A bare phenylalanine on a helix, with acidic residues on nearly every side, is a mixed invitation: the ring asks for greasy company, while its neighbors ask for positive charge or hydrogen bonds. That is the site studied here, on a bacterial homolog of the stage 0 sporulation protein A, a regulator known for controlling entry into sporulation. The binder is a nanobody, a single antibody domain that makes contact mainly through three loops, CDR1, CDR2 and CDR3. Everything told here about structures and outcomes is a model's computed prediction: plausible, but not checked by experiment.

Target sequence: MFKILVVEDDCALNRSVCAYLDANGFEATGCLNADDACDKLFEGVYDLIISDIMMPGTDGFAFAEEVRDFNKDIPILFMTARGDIEAKRRGFRIGIDDYVEKPVDLEELKMRIGALLRCSDFSLFCR

Starting nanobody sequence: DVQLVESGGGLVQPGGSLRLSCAASESISSINLLAWYRQGPGEQRELVAVIRLSGRTYYADSVKGRFTISRDNAKNMVYLLMSNLRPEDTAVYYCNRFGARPWGQGTQVTVSS

Here is the predicted structure of the unmutated complex.
Amino acid sequence: MFKILVVEDDCALNRSVCAYLDANGFEATGCLNADDACDKLFEGVYDLIISDIMMPGTDGFAFAEEVRDFNKDIPILFMTARGDIEAKRRGFRIGIDDYVEKPVDLEELKMRIGALLRCSDFSLFCR
Amino acid sequence: DVQLVESGGGLVQPGGSLRLSCAASESISSINLLAWYRQGPGEQRELVAVIRLSGRTYYADSVKGRFTISRDNAKNMVYLLMSNLRPEDTAVYYCNRFGARPWGQGTQVTVSS
Repeated sequence: MFKILVVEDDCALNRSVCAYLDANGFEATGCLNADDACDKLFEGVYDLIISDIMMPGTDGFAFAEEVRDFNKDIPILFMTARGDIEAKRRGFRIGIDDYVEKPVDLEELKMRIGALLRCSDFSLFCR
Repeated sequence: DVQLVESGGGLVQPGGSLRLSCAASESISSINLLAWYRQGPGEQRELVAVIRLSGRTYYADSVKGRFTISRDNAKNMVYLLMSNLRPEDTAVYYCNRFGARPWGQGTQVTVSS
């Protein structure tokens, strides 16, 4: 069962995403801020990270930069505002893997998670 | 590649204190995540503490409140101050960049019951 770390400061959205993932064959762990999320990453192994960009304190970009300092491979999916091309470009430079636009469509999120997990496996076996 | 050499281990009584040192071969002022790990007899290596360039720290639950990680970038040193030591803290302690290899020789800490 794939383990997914969900980093989102909106408690209701965080719970909704985690509940959806749990119901759909994933093991979700929710964190309301980047600092707690990093602590979880120090403590355990995760297969994918979903993170909001706009969070109080350490934002999603700073969080992703820290993750890439110690793990180049774990897929990172950002939740971003519609049409924020500058956020997408900045995330690309940091090494994030995909985006989903808010308001979050949970079926789209599931599809993108699946694609990222397949690509991670694929990088081990092709090309 | 930065080499990190651990020292300061020894034999202590339960409740005692000890400070471990980790000397880096190169400047650590550009290295964000520095960590201490330990490996007890017959156990897997476990993370003990992490310190960021910002000074923000993380501690494993088993050592929280008893151990303090610090760094001195000017001296290229990382420290682990261990207080209120328990027999279960007996281990070889390793210092490295978080997530990096290879490991050094470590320094043995033995807490006698």

Numbers simply count along each chain, so the nanobody's do not follow an antibody numbering scheme. The phenylalanine is the target's F42. Around it on the target's helices lie the acids D35, D39, E43, E65, E66 and D69, with a second phenylalanine, F70, close by.

In the starting model, the binder's L33 (CDR1), L47 (framework), V50 (CDR2) and F98 (CDR3) all rested against F42, and L33 and F98 also reached F70. Charge came from CDR2, where R52 formed a salt bridge with E66 and R56 one with D35. Y58, also in CDR2, lay against D39, F42 and E43 and hydrogen-bonded to E43.

The first round made a single change, N32L, in CDR1. The binder's N32 had only grazed the target's E66 and D69. With leucine there, the binder was predicted to bind much more weakly, and the parent sequence stayed as it was. The model found no settled placement for the new side chain, so the contacts do not explain the result.

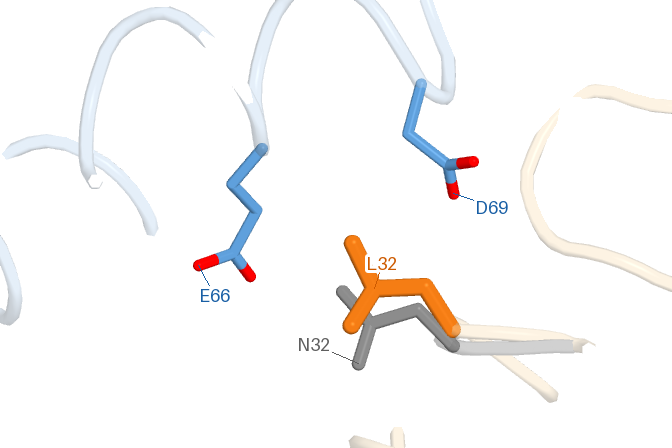
Close-up of N32L near the target's E66 and D69, with the old side chain in gray, the new one in orange and the target's residues in blue. The close-ups each come from a single predicted structure, whose polar contacts are dashed; the description keeps to bonds found in a majority of the models.

The next round combined N32L with Y58H in CDR2 and G99Q in CDR3. In the parent sequence, N32 grazed E66 and D69, Y58 covered D39, F42 and E43 with a hydrogen bond to E43, and G99 had no lasting contact with the target. The trio fell far behind in the prediction and was not kept. None of the new side chains was placed reliably, and the blame cannot be divided among them.

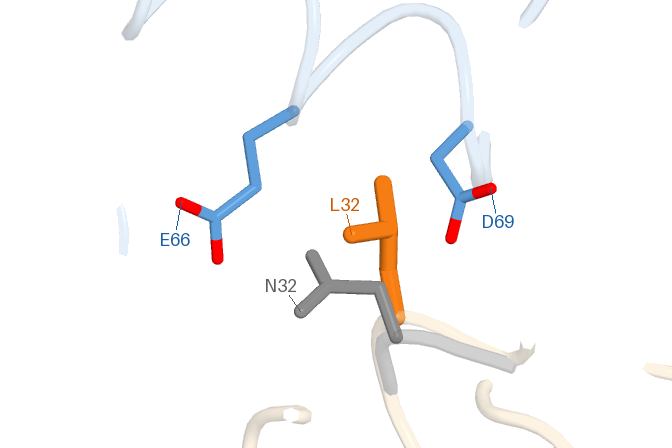
Close-up of N32L near the target's E66 and D69.

N32L and G99Q then appeared again, this time with R56S in CDR2. The arginine being replaced was the one that held D35 in a salt bridge. This combination came out ahead in the prediction, and all of its changes were carried forward. L32 now lay against E66 and D69, Q99 covered F70, and S56 only skimmed D35. The binder's R52 took up the salt bridge to D35 and also touched C38, while L33 and R52 no longer rested on E66 and Y58 lost its hydrogen bond to E43. A likely reading is that one arginine could serve D35 once the other was gone, though the gain belongs to the set and not to any one member.

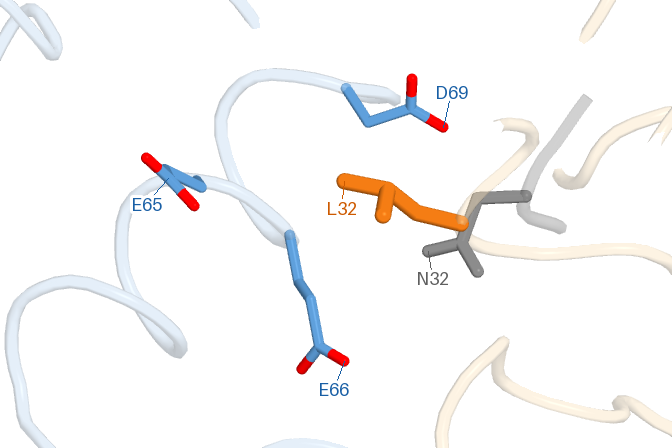
Close-up of N32L near the target's E65, E66 and D69.

A100H altered a CDR3 position whose alanine had made no steady contact. On its own, this change was predicted to stabilize the complex, and H100 joined the parent sequence. The histidine settled against the target's D69. Being larger than alanine and polar, it probably offered an acidic neighbor something that a methyl group could not.

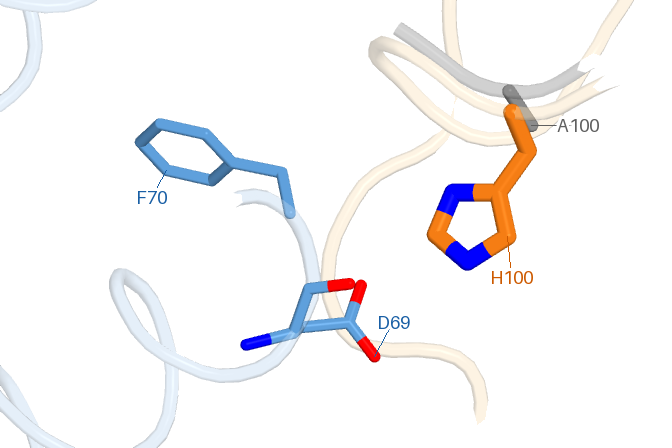
Close-up of A100H near the target's D69 and F70.

Another round brought together L53K in CDR2, Y58H in CDR2 and R101E in CDR3. L53 and R101 had no steady contact with the target, while Y58 lay over D39, F42 and E43. Predicted affinity increased, and all of these changes were kept. K53 and E101 still touched nothing steadily. H58 stayed on the same target residues and hydrogen-bonded to both D39 and E43, which suits a polar ring between two acids. That makes it the likeliest contributor, but nothing here separates it from its companions.

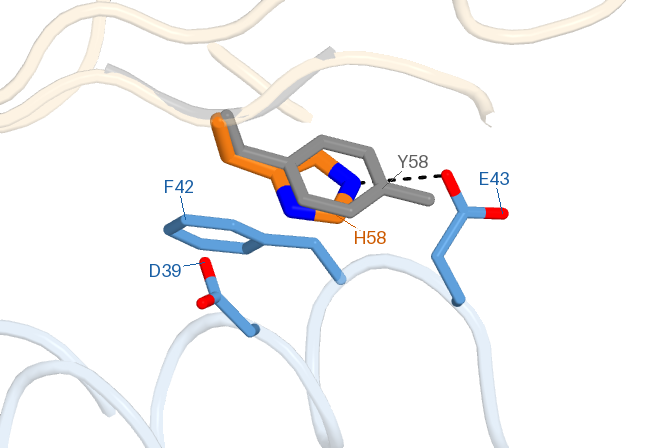
Close-up of Y58H near the target's D39, F42 and E43.

The new histidine was then tested directly by H58R. In the parent sequence it held hydrogen bonds to D39 and E43 and rested on F42. Arginine was predicted to destabilize the complex strongly, so H58 remained. This is a useful surprise, since a positive charge beside two acids looks sensible on paper. No reliable placement emerged for R58, and the contacts give no explanation; arginine's greater length may have been a poor fit.

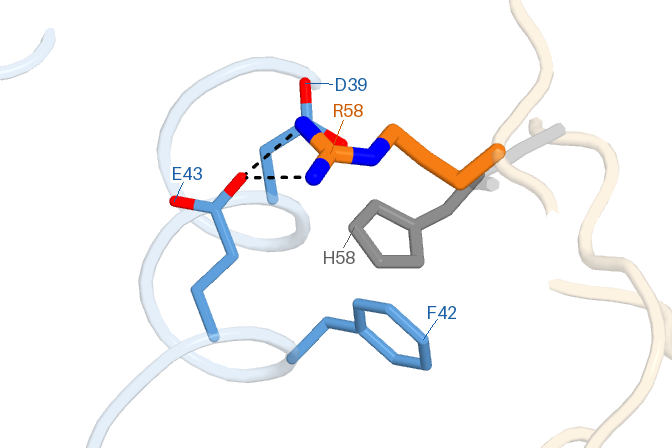
Close-up of H58R near the target's D39, F42 and E43.

R52W replaced the busiest residue of CDR2. By this stage the binder's R52 formed salt bridges with D35 and E66, hydrogen-bonded to T58 on a target loop, and lay along D35, C38 and F42. The tryptophan variant was predicted to bind far worse, and R52 stayed. W52 had no dependable pose. Tryptophan could have offered F42 an aromatic surface, but it has no positive charge for the acids, which is the probable cost.

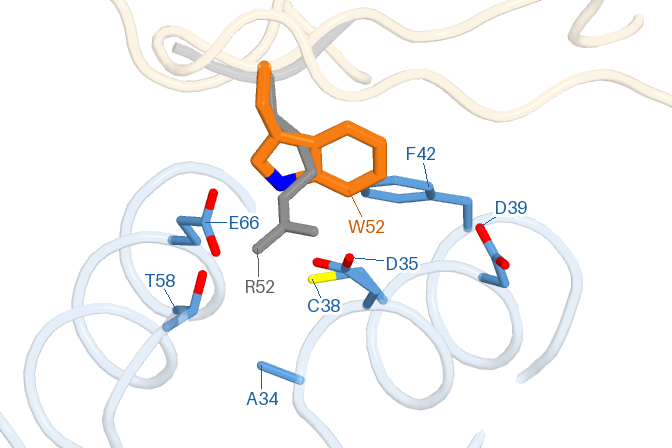
Close-up of R52W near the target's D35, F42, T58 and E66.

The following round joined V50T and Y59W, both in CDR2, with Q99Y in CDR3. V50 rested on F42, Y59 just grazed E43, and Q99 covered F70. Predicted affinity dropped sharply, and the parent sequence was unchanged. The model gave no trustworthy position for any of the three. Threonine is more polar than valine and so perhaps less suited to F42, but the shares of the loss cannot be told apart.

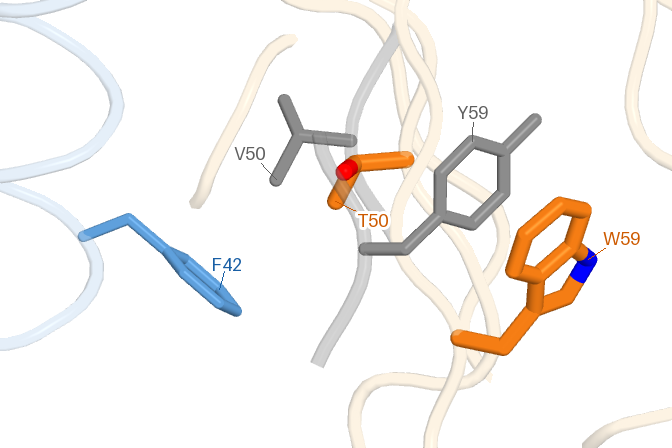
Close-up of V50T and Y59W near the target's F42.

F98L, in CDR3, tested whether any greasy side chain would do where F98 touched both F42 and F70. Leucine left the design far behind in the prediction, and F98 was retained. L98 could not be placed with confidence. Since leucine is also hydrophobic, the loss probably reflects phenylalanine's larger, aromatic surface, not greasiness alone.

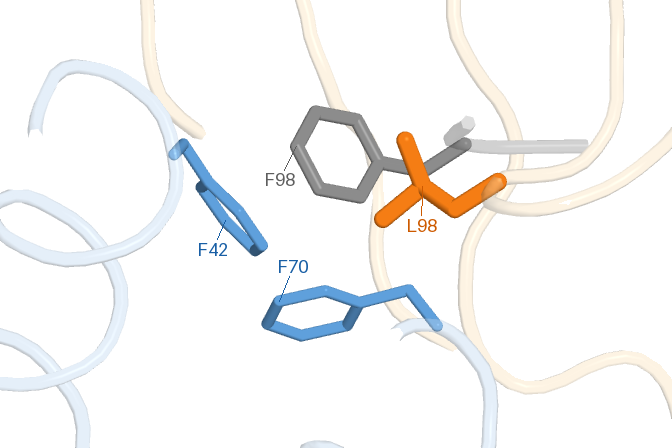
Close-up of F98L near the target's F42 and F70.

L32E in CDR1, Y59P in CDR2 and F98K in CDR3 came as a group. L32 lay against E65, E66 and D69, Y59 grazed E43, and F98 bridged F42 and F70. Together they were predicted to weaken binding severely, and none was kept. No new contacts could be read with confidence. Glutamate would bring negative charge to an already acidic patch, and lysine would replace an aromatic ring between two others, so either could have done harm.

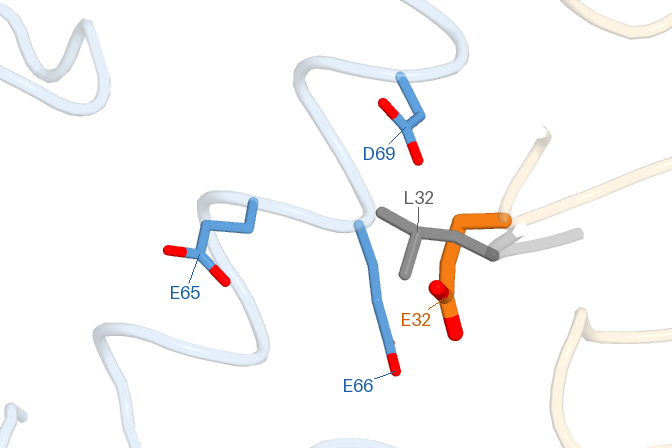
Close-up of L32E near the target's E65, E66 and D69.

R52L returned to the arginine that paired with D35 and E66, hydrogen-bonded to T58 and lay along F42. Leucine, too, was predicted to bind much more weakly, and the parent sequence held. L52 found no stable placement. Like tryptophan, leucine carries no charge, so two quite different hydrophobic side chains now pointed to the same inference: this position needs its arginine's charge.

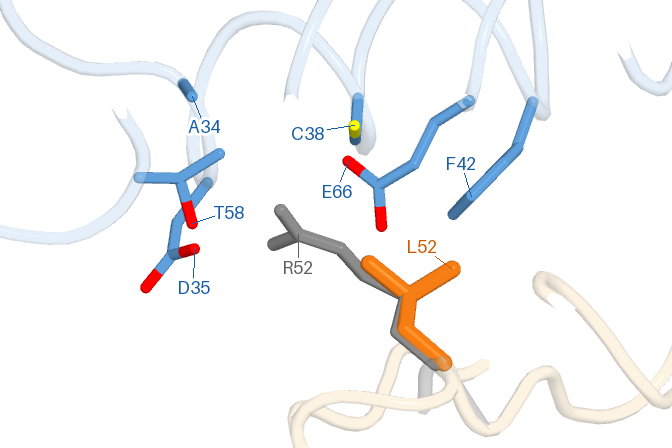
Close-up of R52L near the target's D35, F42, T58 and E66.

L33Y changed the CDR1 leucine that rested on F42 and F70. The tyrosine variant was predicted to destabilize the complex by a wide margin, and L33 stayed. Its pose was too uncertain to show what Y33 touched. Tyrosine is bulkier and carries a polar hydroxyl, either of which may have been unwelcome against the two phenylalanines.

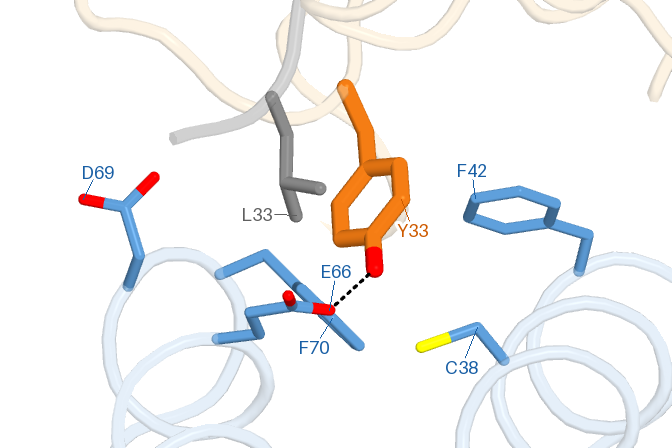
Close-up of L33Y near the target's F42, E66 and F70.

The next set was S56D and Y59F in CDR2 with R97K in CDR3. S56 skimmed D35, Y59 grazed E43, and R97 by now formed a salt bridge with D69. The set came out far behind in the prediction and was dropped. None of the replacements was reliably positioned. Aspartate would add negative charge near D35, a plausible source of repulsion; lysine keeps the positive charge of R97, so charge alone gives no reason to fault it.

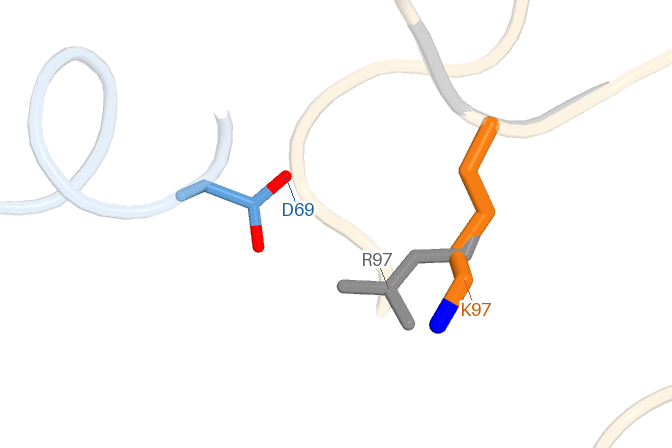
Close-up of R97K near the target's D69.

L32F in CDR1, Y59R in CDR2 and H100F in CDR3 were tried together. L32 covered E65, E66 and D69, Y59 grazed E43, and H100 lay on D69 while hydrogen-bonding to its backbone. The prediction was for much weaker binding, leaving the parent sequence in place. This time the contacts were legible: F32 covered the same acids as leucine had, and R59 still only grazed E43, but F100 lost its steady hold on the target and R52 lost its hydrogen bond to T58. A nonpolar ring in place of H100 cannot replace that side chain's hydrogen bond, which may account for part of the loss.

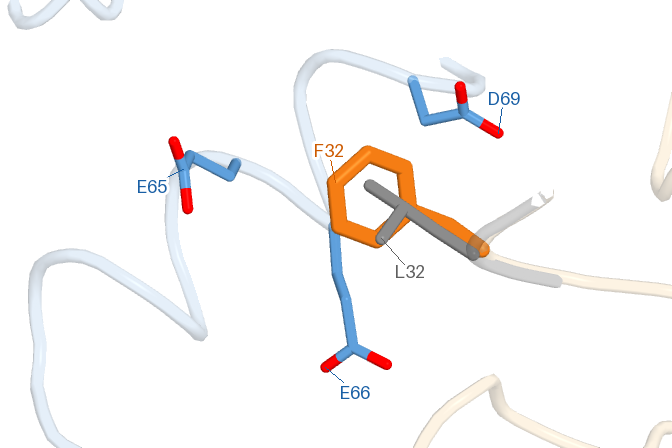
Close-up of L32F near the target's E65, E66 and D69.

L32Y, H58Y and H100G formed another trio, across CDR1, CDR2 and CDR3. The residues replaced were L32 on its acidic patch, H58 with its hydrogen bonds to D39 and E43, and H100 with its hold on D69. Predicted affinity fell steeply, and the changes were discarded. Y32 kept leucine's contacts and gained a hydrogen bond to E65, while Y58 still covered D39, F42 and E43 but without hydrogen bonds. G100, having no side chain, touched nothing steadily. The polar links lost at 58 and 100 probably outweighed the one gained at 32.

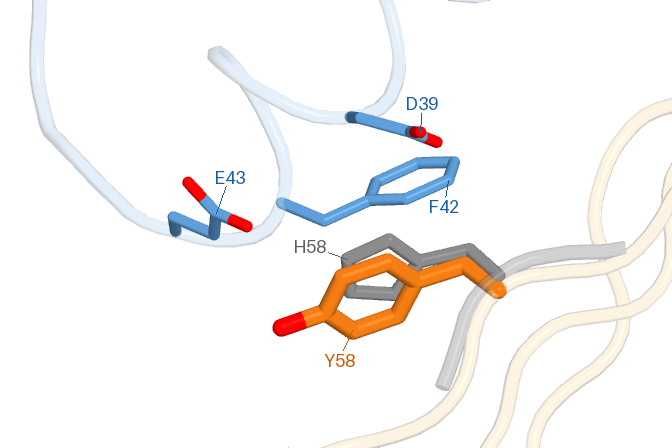
Close-up of H58Y near the target's D39, F42 and E43.

S56N and T57Y in CDR2 came with R97H in CDR3. S56 skimmed D35, T57 skimmed D39, and R97 held D69 by a salt bridge. This combination was predicted to bind far worse, so all three original residues stayed. Nothing could be placed with assurance. Histidine is less reliably charged than arginine, which may have weakened the pairing with D69, though the other changes could equally be at fault.

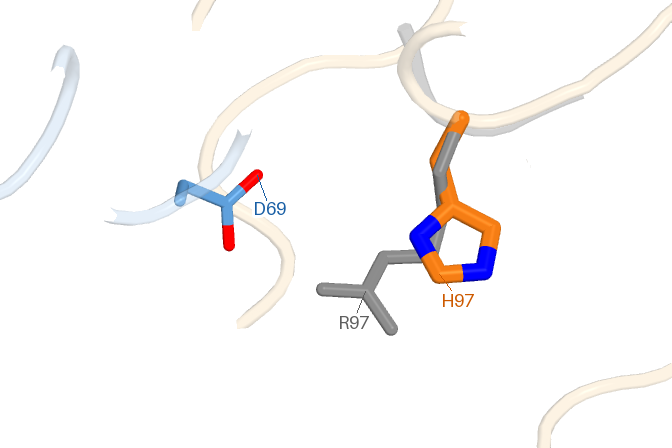
Close-up of R97H near the target's D69.

S56N appeared again, now with Y59R in CDR2 and Q99I in CDR3. S56 and Y59 made only slight contact with D35 and E43, while Q99 covered F70. The outcome was a large predicted loss of affinity, and the parent sequence stood. No new contact was modelled clearly enough to explain it. Even a greasy isoleucine facing F70 did not rescue the group.

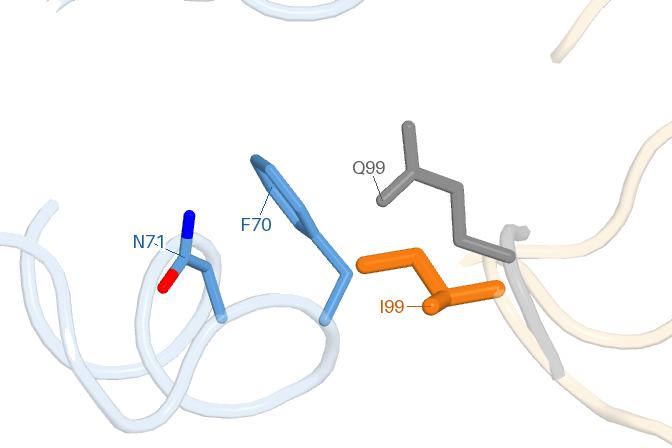
Close-up of Q99I near the target's F70 and N71.

L32Y and H58Y were also paired with H100Q. As before, L32 covered its acids, H58 hydrogen-bonded to D39 and E43, and H100 both lay on D69 and hydrogen-bonded to its backbone. The trio was predicted to destabilize the complex heavily and was not adopted. Y32 again gained a hydrogen bond to E65, and Y58 again lost those to D39 and E43. Q100 kept the hydrogen bond to the backbone of D69 but not the broader contact, and R52 let go of T58. Saving one polar link at 100 was evidently not enough; the loss of H58's hydrogen bonds is a likely part of the cost.

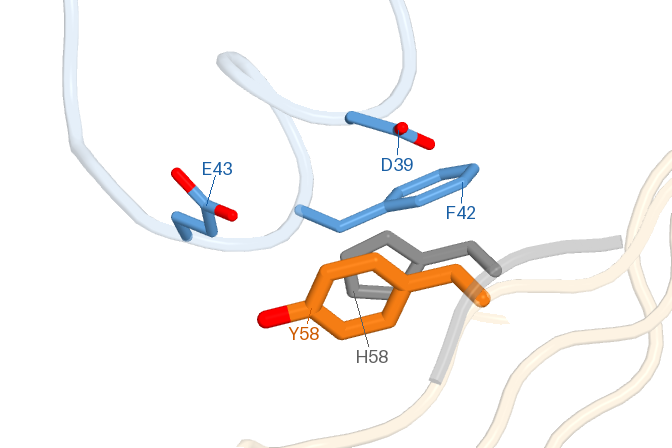
Close-up of H58Y near the target's D39, F42 and E43.

H100R tested the CDR3 histidine alone, where it lay on D69 and hydrogen-bonded to its backbone. Arginine was predicted to bind much worse, and H100 was kept. R100 had no settled pose, so the contacts leave the result unexplained. As at position 58, a full positive charge beside an acid did not substitute for histidine.

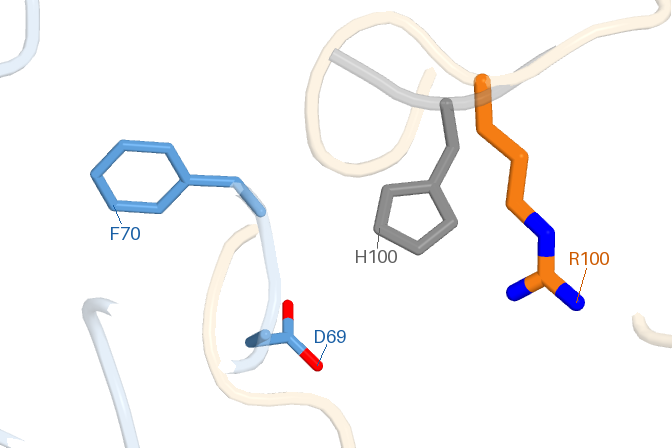
Close-up of H100R near the target's D69 and F70.

That was the last round. The overall best was therefore the design reached when K53, H58 and E101 joined L32, S56, Q99 and H100, and it was predicted to bind far better than the starting nanobody.

Final nanobody sequence: DVQLVESGGGLVQPGGSLRLSCAASESISSILLLAWYRQGPGEQRELVAVIRKSGSTHYADSVKGRFTISRDNAKNMVYLLMSNLRPEDTAVYYCNRFQHEPWGQGTQVTVSS

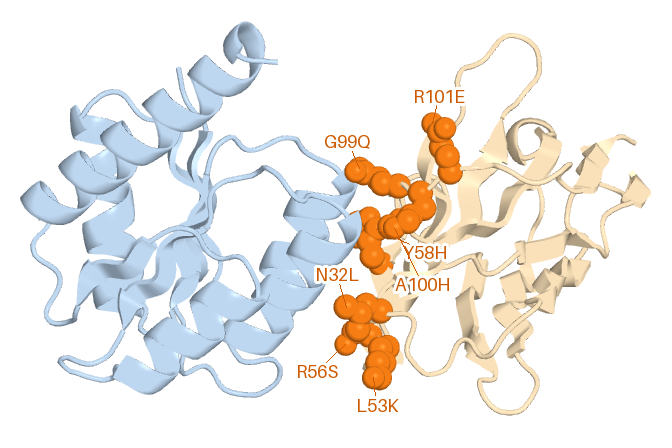
The whole final complex, with the target in pale blue, the binder in pale orange and the side chains that differ from the start as orange spheres.

What this target wants, so far as the predictions go, is a greasy center with well-chosen polar partners around it. For the center, they favor keeping the binder's F98 and L33 against the target's F42 and F70. Leucine at 98 and tyrosine at 33 each failed alone, so hydrophobic or aromatic character in general is not enough; the particular side chain matters. V50 and L47 also support F42, but threonine at 50 was tried only in company and 47 was never changed.

Around that center, the clearest demand is for arginine at 52, which serves D35, E66 and T58 as well as F42. Uncharged replacements failed there on their own. At 100, histidine beside D69 is well supported: it helped alone, and arginine in its place failed alone. At 58, histidine between D39 and E43 is favored over arginine, while the case against tyrosine is less certain because other changes always came with it. Arginine at 97 pairs with D69, but its lysine and histidine replacements were likewise tested only in mixed sets.

Some positions depend on their surroundings. Leucine at 32 failed alone, yet belonged to a successful set with serine at 56 and glutamine at 99, so these are best treated as a group. Small contacts at 57 and 59 offer no proven route to improvement, and K53 and E101, which touch nothing steadily, have no demonstrated benefit of their own.

The predictions favor avoiding the loss of R52's charge, swaps within the F42 and F70 contact, and the assumption that more positive charge always helps near acids. Added negative charge facing the acidic patch is also a poor bet on simple chemical grounds, though it was tested only alongside other changes.